Student: The target is the tail terminator from the Rhizobium/Agrobacterium group, possibly just one domain of it.

Target sequence: MTEHVKTQLRKGIEQRLRAAVPSLASVVPAVRAERSFQSNEIPLATVQVADAGVPVGGNIPSSQAVRRNMSVVIQLGCQSDIDDVADVVEALQVEVEAALTDSTKFGVPGIKNWSYGGSTPPDTGYEAGLAVLTLNYTCWLTTAPGQANKII

Starting minibinder: SPTDNALILLLMRNFIKGLQMQIAQLDQHPGDKHARAQAAHLKKVLAEKQQELAEKEAKVKAEEEARNQ

In silico complex, binder last:
């Protein structure tokens, strides 16, 4: 793998969601201010991964592996009648949590302590029948000295 | 479009709420050096996302004002 471990984890989770959550119309890259959405892309999920690492082992920086605390943020967005759209996005959350229960399904070896970290309440866009929510998972993994693409 | 902007802003605001919750949970474990490192990193991500949101809000407001002239 030549990709950073953040990219490997993000893509593994994206592929799992596409495979296991047929209610999703799309799994898209992180939302950016300039992105346009088609109605056929909703309901959607986004996956973002952040890491914070500390060096481990070795007497010099070039020989130190990095233990990385991974924060995985998943956002869900849907559109429905304003009276029930919050319930609709929470029902989607049930499917997503079920799909992500088992981190061995992500195709990324060496994930440790995969854990659900909670979610926001739904936020609604009343004039457009939109609801979103954000949920978080954590894990850790270790990369080889000088190689952020090599899980050890 | 106005609908695209509404969804984008909801997602951005809700992402920020999620980061704040994660940071608060990590800050409940001050003796854990891994939690402290992650909280410090997420605080940097939060500041970046707050800036991005402010820029998007300003752009959307300017677009709305242009349409109403």
């Amino acid at each position: 793998m030549t990709e950073h471990v953040k990219t490997q984890l993000r893509k593994g989770i994206e592929q799992r969601l596409r495979a296991a959550v047929p209610s999703l119309a799309s799994v898209v890259p992180a939302v950016r201010a300039e992105r346009s959405f088609q109605s056929n892309e909703i309901p959607l999920a986004t996956v973002q991964v952040a890491d914070a690492g500390v060096p481990v082992g070795g007497n010099i920086p070039s020989s130190q592996a990095v233990r990385r605390n991974m924060s995985v943020v998943i956002q869900l967005g849907c559109q429905s009648d304003i009276d029930d759209v919050a319930d609709v996005v929470e029902a989607l959350q049930v499917e997503v949590e079920a799909a992500l229960t088992d981190s061995t399904k992500f195709g990324v070896p060496g994930i440790k302590n995969w854990s659900y970290g909670g979610s926001t309440p739904p936020d609604t866009g009343y004039e457009a029948g939109l609801a979103v929510l954000t949920l978080n998972y954590t894990c850790w993994l270790t990369t080889a000295p000088g190689q952020a693409n090599k899980i050890i | 479009s106005p609908t695209d902007n509404a969804l984008i802003l909801l997602l951005m605001r809700n992402f920020i709420k999620g980061l704040q919750m994660q940071i608060a949970q990590l800050d409940q474990h001050p003796g854990d050096k891994h939690a402290r490192a992650q909280a410090a990193h997420l605080k940097k991500v939060l500041a970046e996302k707050q800036q991005e949101l402010a820029e998007k809000e300003a752009k959307v407001k300017a677009e709305e004002e242009a349409r109403n002239q």

Tutor: All structures and outcomes here are computed, and none has been measured in an experiment.

Student: What does Asn14Tyr do to the binder?

Tutor: It gives a large predicted loss. Asn14, on the first helix, hydrogen bonds to the target's Thr120, Asp123 and Thr134 and rests against Val132 and Leu133. With tyrosine, no reliable complex emerges. The ring is probably too bulky for this close polar fit.

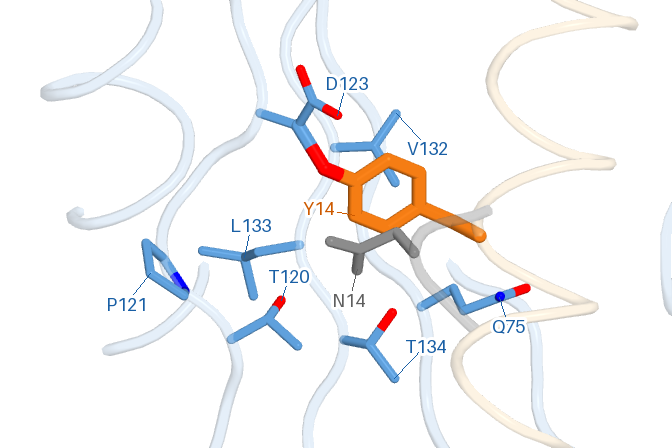
Asn14Tyr near target Thr120, Asp123 and Thr134, with the old side chain gray, the new one orange and target residues blue. In every panel, a dashed line is a polar contact in that particular model; only those that persist from model to model count as bonds in the text.

Student: And Asp4His + Asn14Tyr + Gln22Phe + Gln38Ala?

Tutor: That candidate ranks far lower, again without a trustworthy placement. It replaces side chains that hydrogen bond to the target: Asp4 to Ser36 and the Phe37 backbone, Gln22 to Ser71 and Asn136, Gln38 to the Ala52 backbone. Since Asn14Tyr is so costly alone, the other substitutions can't be judged.

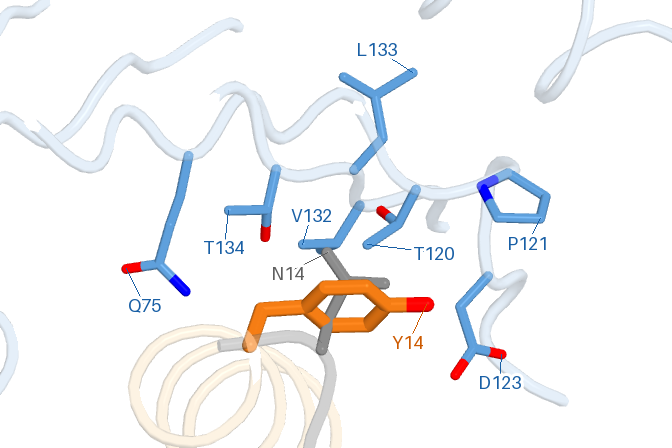
This candidate's Asn14Tyr, beside target Thr120, Val132 and Thr134.

Student: What about Gln22Met alone?

Tutor: The modelled interaction gets stronger. Methionine gives up glutamine's hydrogen bonds to target Ser71 and Asn136 but lies against both. Nearby, the binder's Gly18 backbone now bonds to target Asn136, and binder Gln38 trades the target's Ala52 backbone for Ser71. A flexible nonpolar chain may cover this strand surface while freeing its polar groups for other partners. This becomes the incumbent, the best design so far and the base for further substitutions.

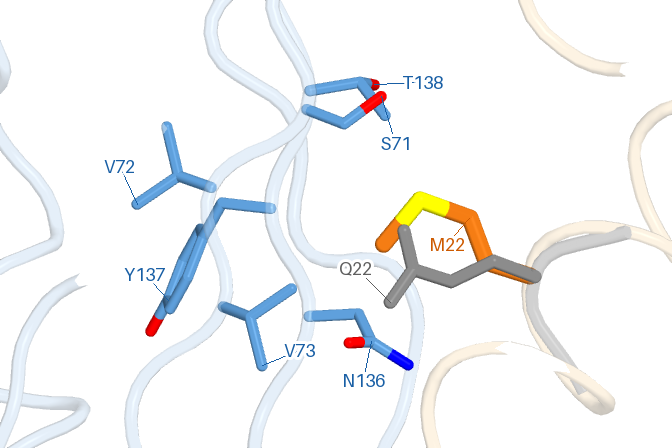
Gln22Met with target Ser71, Val73 and Asn136.

Student: How does Leu7Phe compare?

Tutor: It ranks about level. Leucine sits against target Phe37, Ile42 and Leu130, and the ring extends that to Leu44, Gly77 and Val132. However, binder Asp4 loses its hydrogen bond to target Ser36, which might offset the extra packing. The incumbent stays.

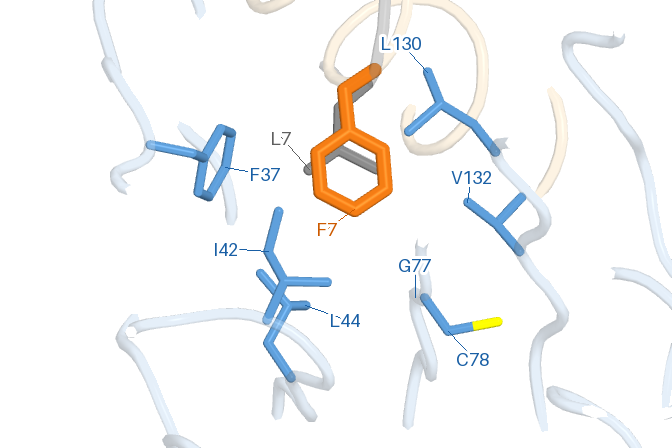
Leu7Phe among target Phe37, Ile42, Leu44 and Leu130.

Student: Suppose we take Leu7Phe + Leu11Phe + Asn14Asp + His34Phe.

Tutor: That is a predicted gain. Binder Phe7 again reaches further than leucine, and Phe11 adds target Phe37, Leu44 and Gly77 to the old contacts with Val31, Gln75 and Val132. Asp14 keeps the hydrogen bonds to target Thr120 and Thr134, despite the like charge of Asp123 nearby. On the second helix, Phe34 keeps target Val54 and Arg67 and picks up Val56. Fuller hydrophobic packing is a plausible cause, though no single substitution can take the credit. All four carry forward in the new incumbent.

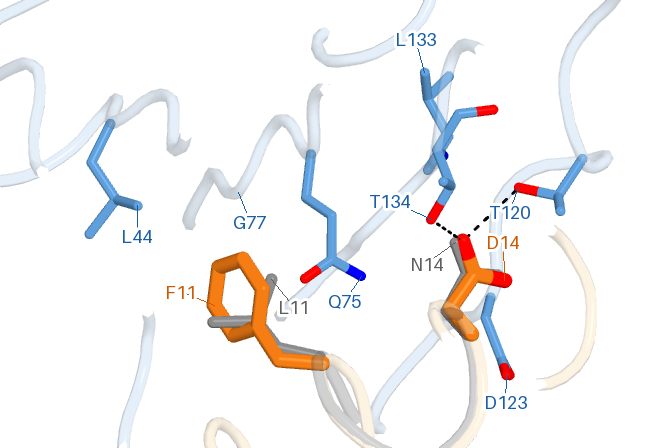
Asn14Asp and Leu11Phe with target Leu44, Gln75, Thr120, Asp123 and Thr134.

Student: What happens with Phe15Tyr?

Tutor: The ranking hardly moves, so the incumbent holds. Either ring lies on target Gln48, Val73 and Gln75, and the hydroxyl finds no hydrogen bond with the target.

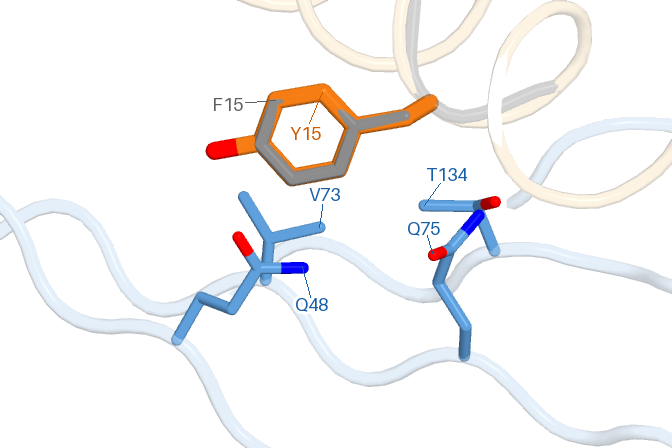
Phe15Tyr against target Gln48, Val73 and Gln75.

Student: And Phe11Tyr + Met22Ala + Gln25Met + Gln38Arg?

Tutor: The modelled interaction gets much weaker. Tyr11 hydrogen bonds to the backbone of target Leu44 and Gly77 but leaves Phe37. Ala22 is too short to stay on target Ser71 and Asn136, Met25 lacks glutamine's bond to the target's Gly117 backbone, and Arg38 keeps target Ser71 while losing Ala52 and Asn69. The damage could come from several places.

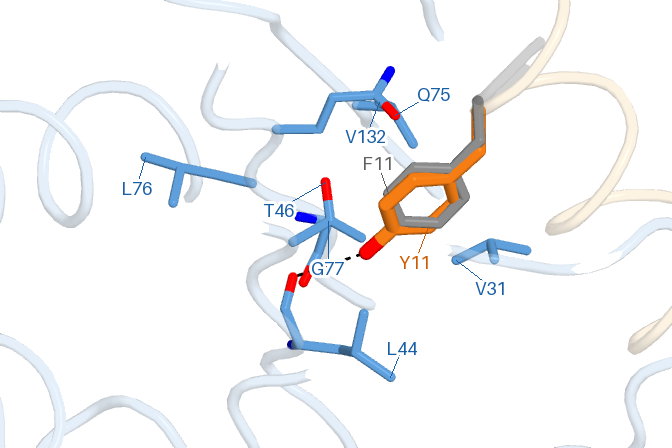
Phe11Tyr with target Val31, Leu44, Thr46 and Gly77.

Student: What does Phe11Arg do by itself?

Tutor: It brings a large predicted loss. Arginine hydrogen bonds to the target backbone at Ala33 and Arg35, but abandons the ring's packing on Val31, Leu44 and Gly77. Those bonds apparently can't repay placing a charge in a mostly hydrophobic pocket.

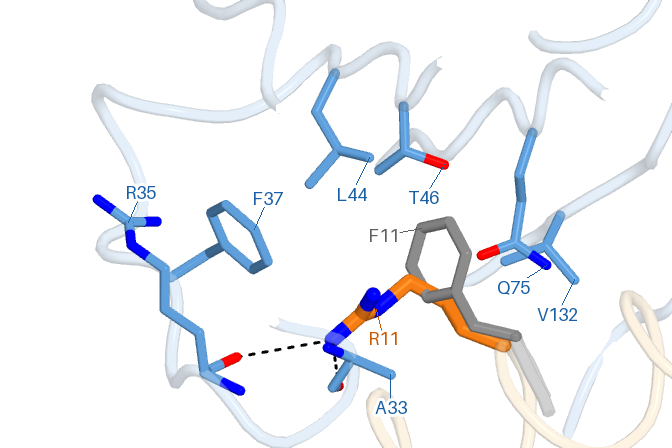
Phe11Arg with target Ala33, Arg35, Phe37 and Leu44.

Student: How about Phe11Met + His41Tyr + Leu42Tyr + Lys56Glu?

Tutor: It ranks far below the incumbent. Met11 remains nonpolar but no longer packs against target Val31, Phe37, Gln75 or Gly77. Glu56 loses lysine's salt bridge to target Glu34 and its bond to the Ala33 backbone. Tyr41 does settle on target Ala50, and Tyr42 bonds to target Ser71, but the losses seem to outweigh that.

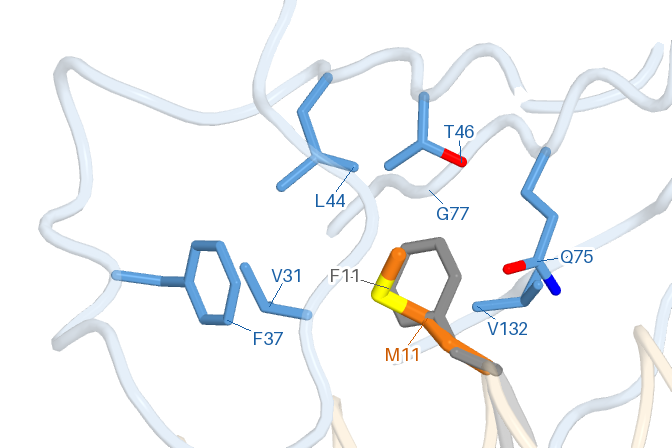
Phe11Met among target Val31, Phe37, Leu44 and Val132.

Student: What comes of Ala6Met?

Tutor: No real change is predicted. Alanine only grazes target Leu130, whereas methionine packs against it, and binder Phe7 slips off target Cys78. Extra bulk at this edge appears to add little, and the incumbent remains.

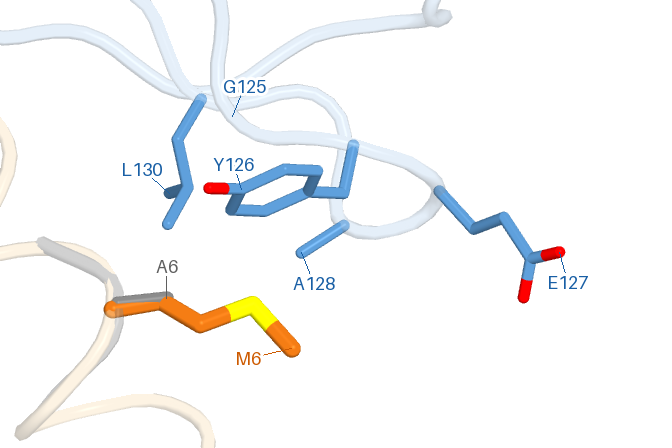
Ala6Met near target Tyr126, Ala128 and Leu130.

Student: And Phe15His + Met22His + Phe34Trp + Gln38Phe?

Tutor: The predicted loss is large. Both histidines make only glancing contact where Phe15 covered target Gln48, Val73 and Gln75 and Met22 covered target Ser71 and Asn136. Trp34 holds only target Val54, losing Val56 and Arg67. Phe38 packs in glutamine's place but cannot reproduce its hydrogen bonds to target Asn69 and Ser71. The blame can't be apportioned.

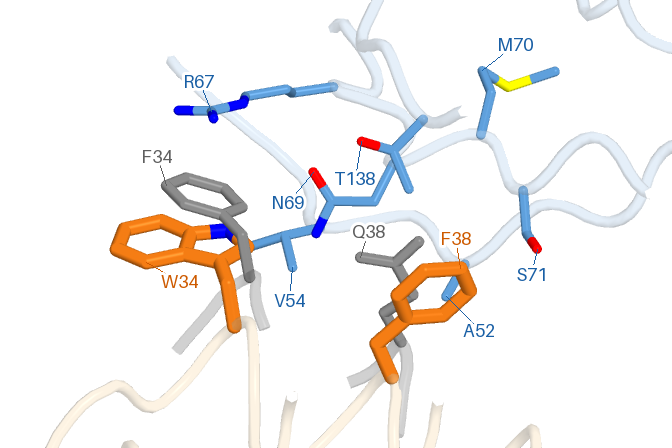
Gln38Phe and Phe34Trp with target Ala52, Val54, Arg67, Asn69 and Ser71.

Student: Where does Met21Gln land?

Tutor: It ranks lower. Methionine spans the target loop at Ser119 and Thr120, while glutamine keeps only Thr120. The bond from binder Gly18 to target Asn136 also disappears. Nonpolar cover seems to suit this loop better than an amide does.

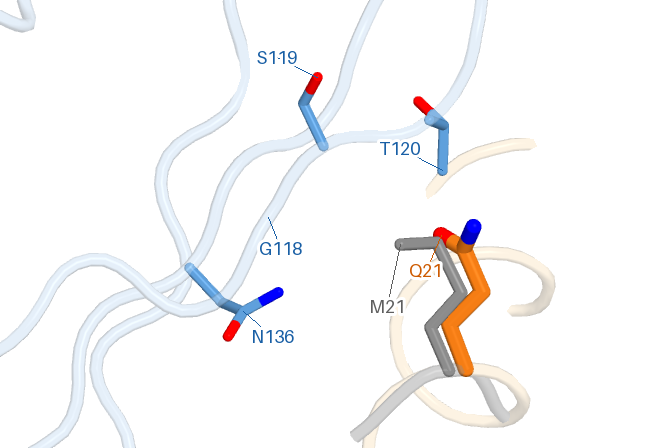
Met21Gln beside target Ser119, Thr120 and Asn136.

Student: What about Arg13Lys + Met22Gln + Phe34Ala + Ala37Phe?

Tutor: The modelled interaction is far weaker. Gln22 packs on target Asn136 but not Ser71, and this reverses an earlier predicted gain. Ala34 gives up the ring's hold on target Val54, Val56 and Arg67, and the binder's new Phe37 finds no lasting contact to replace it. Lys13, like arginine, just brushes target Asp123. Positions 22 and 34 are the likelier causes.

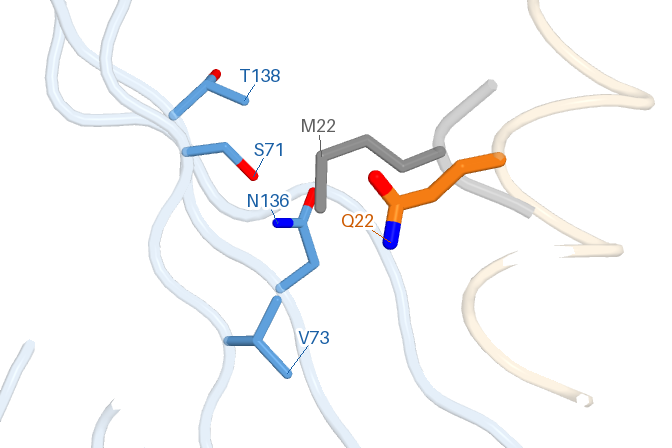
Met22Gln with target Ser71, Val73 and Asn136.

Student: What does Phe11Tyr do without other substitutions?

Tutor: It ranks far lower, and the binder has no dependable position on the target. The only addition is a hydroxyl, so the pocket around target Val31, Phe37 and Leu44 may be too tight or too nonpolar for it. The same swap is neutral at binder position 15, which shows how much the surroundings matter.

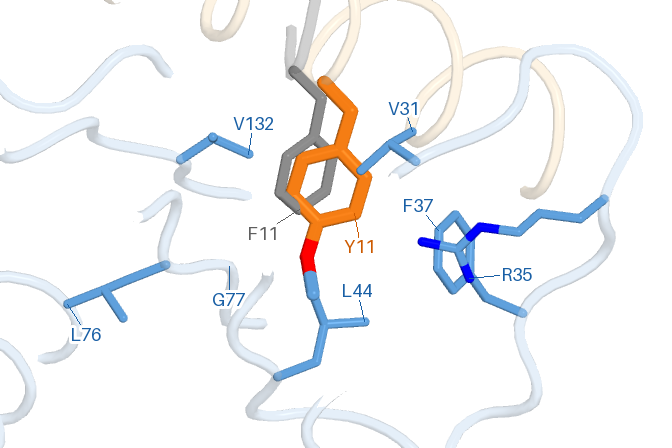
Phe11Tyr alone, among target Val31, Phe37, Leu44 and Val132.

Student: And Ile8Met + Leu10Ile + Phe11Glu + Phe15Tyr?

Tutor: A large loss is predicted, with no credible complex to inspect. In the incumbent, Ile8 lies on target Val31 and the loop through Phe37, and Leu10 on target Asp123 to Gly125, Leu130 and Val132. Both may be disturbed, but Glu11 is the main suspect, since it would bury a charge. Tyr15 alone is tolerated.

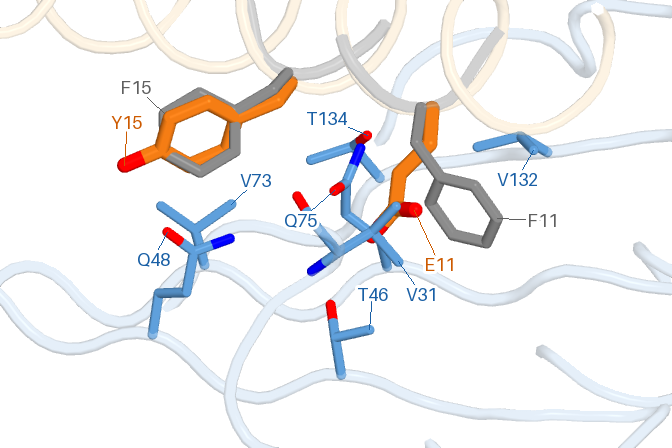
Phe11Glu and Phe15Tyr, laid onto the earlier design's pose, with target Val31, Gln48, Gln75 and Val132.

Student: How does Ala6Leu + Ile8Val + Phe15Tyr + His41Asn fare?

Tutor: It roughly ties with the incumbent, which stays. Leu6 packs on target Leu130, Val8 keeps isoleucine's partners except target Glu34, and Tyr15 sits where phenylalanine does. Asn41 hydrogen bonds to the backbone of target Asp51, which histidine scarcely reaches. These positions look tolerant, although small effects could be cancelling.

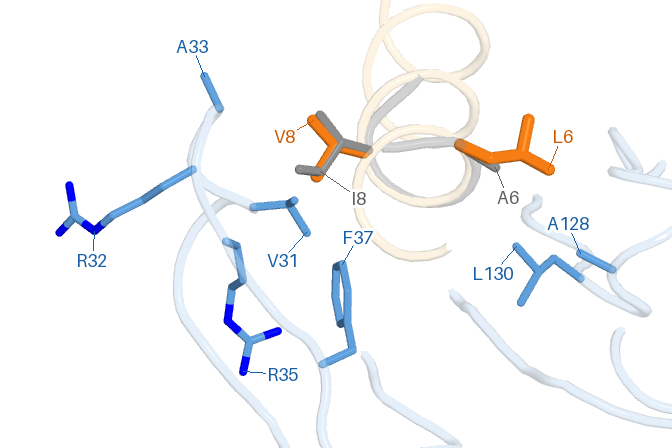
Ile8Val and Ala6Leu with target Val31, Ala33, Phe37 and Leu130.

Student: What is the effect of Lys56Arg?

Tutor: The modelled interaction weakens. Arginine still touches target Ala33, but loses lysine's hydrogen bond to that backbone and its salt bridge to Glu34. Binder Ile8 and Phe11 also shed contacts with that loop. The charge is unchanged, so lysine's reach and shape probably matter.

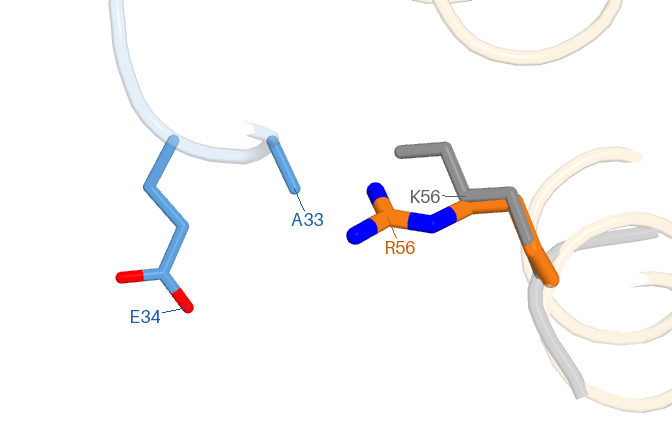
Lys56Arg beside target Ala33 and Glu34.

Student: And Asp4Val?

Tutor: That gives a large predicted loss. Aspartate packs on target Ser36 and Phe37 and hydrogen bonds to the Phe37 backbone. Valine's side chain can't make that bond and hardly meets the loop, and binder Ile8 and Phe11 both lose target Phe37. Asp4 may therefore hold the loop against the binder's hydrophobic face.

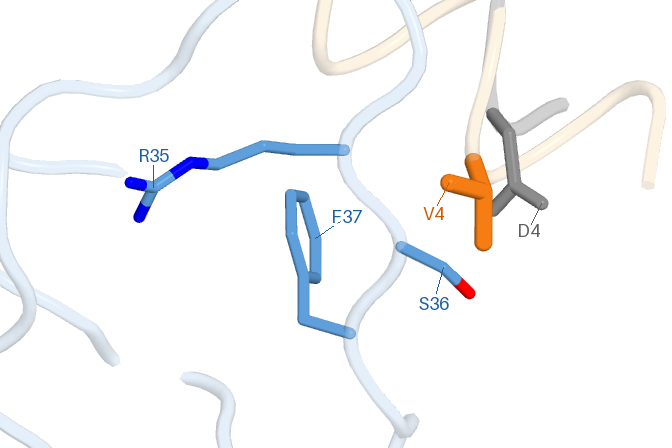
Asp4Val next to target Arg35, Ser36 and Phe37.

Student: What about Met21Lys?

Tutor: It ranks below the incumbent. Lysine only skims target Gly117 and Ser119, giving up methionine's packing on Ser119 and Thr120, and binder Gly18 again loses its bond to target Asn136. As with glutamine, a polar tip seems a poor match here.

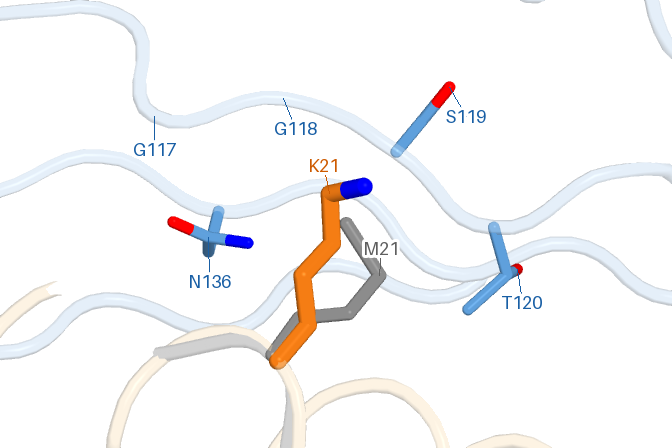
Met21Lys near target Gly117, Ser119 and Thr120.

Student: Which design comes out best overall?

Tutor: The one carrying Leu7Phe + Leu11Phe + Asn14Asp + Gln22Met + His34Phe. It ranks far higher than the start, and its interface is predicted with confidence.

Final sequence: SPTDNAFILLFMRDFIKGLQMMIAQLDQHPGDKFARAQAAHLKKVLAEKQQELAEKEAKVKAEEEARNQ

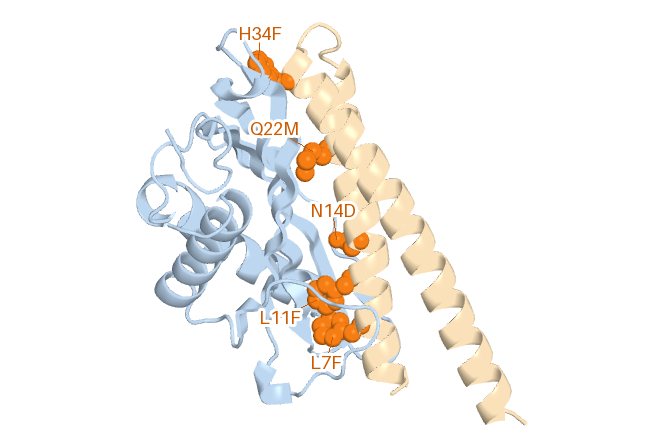
The whole final complex, with the target pale blue, the binder pale orange and side chains that differ from the start as orange spheres.

Student: So what does this target want from a binder?

Tutor: The predictions favor a hydrophobic face on the first helix, with binder Phe7, Ile8, Leu10 and Phe11 covering target Val31, Phe37, Leu44, Leu130 and Val132. Position 11 looks especially selective: keep a nonpolar ring there and avoid a hydroxyl or a charge. Further along, they favor phenylalanine or tyrosine at binder position 15, methionine over polar residues at 21, and methionine over glutamine at 22. On the second helix, Phe34 over target Val54 and Val56 and Gln38 bonding to target Asn69 and Ser71 belong to the best design, though neither is tested alone.

They also favor closely fitted polar anchors: binder Asp4 at the target's Phe37 backbone, a compact aspartate or asparagine at 14 between target Thr120 and Thr134, and Lys56 at target Ala33 and Glu34. Avoid valine at 4, tyrosine at 14 and even arginine at 56. Extra bulk at binder position 6 brings no predicted gain, and new hydrogen bonds at 11 don't appear to make up for lost packing.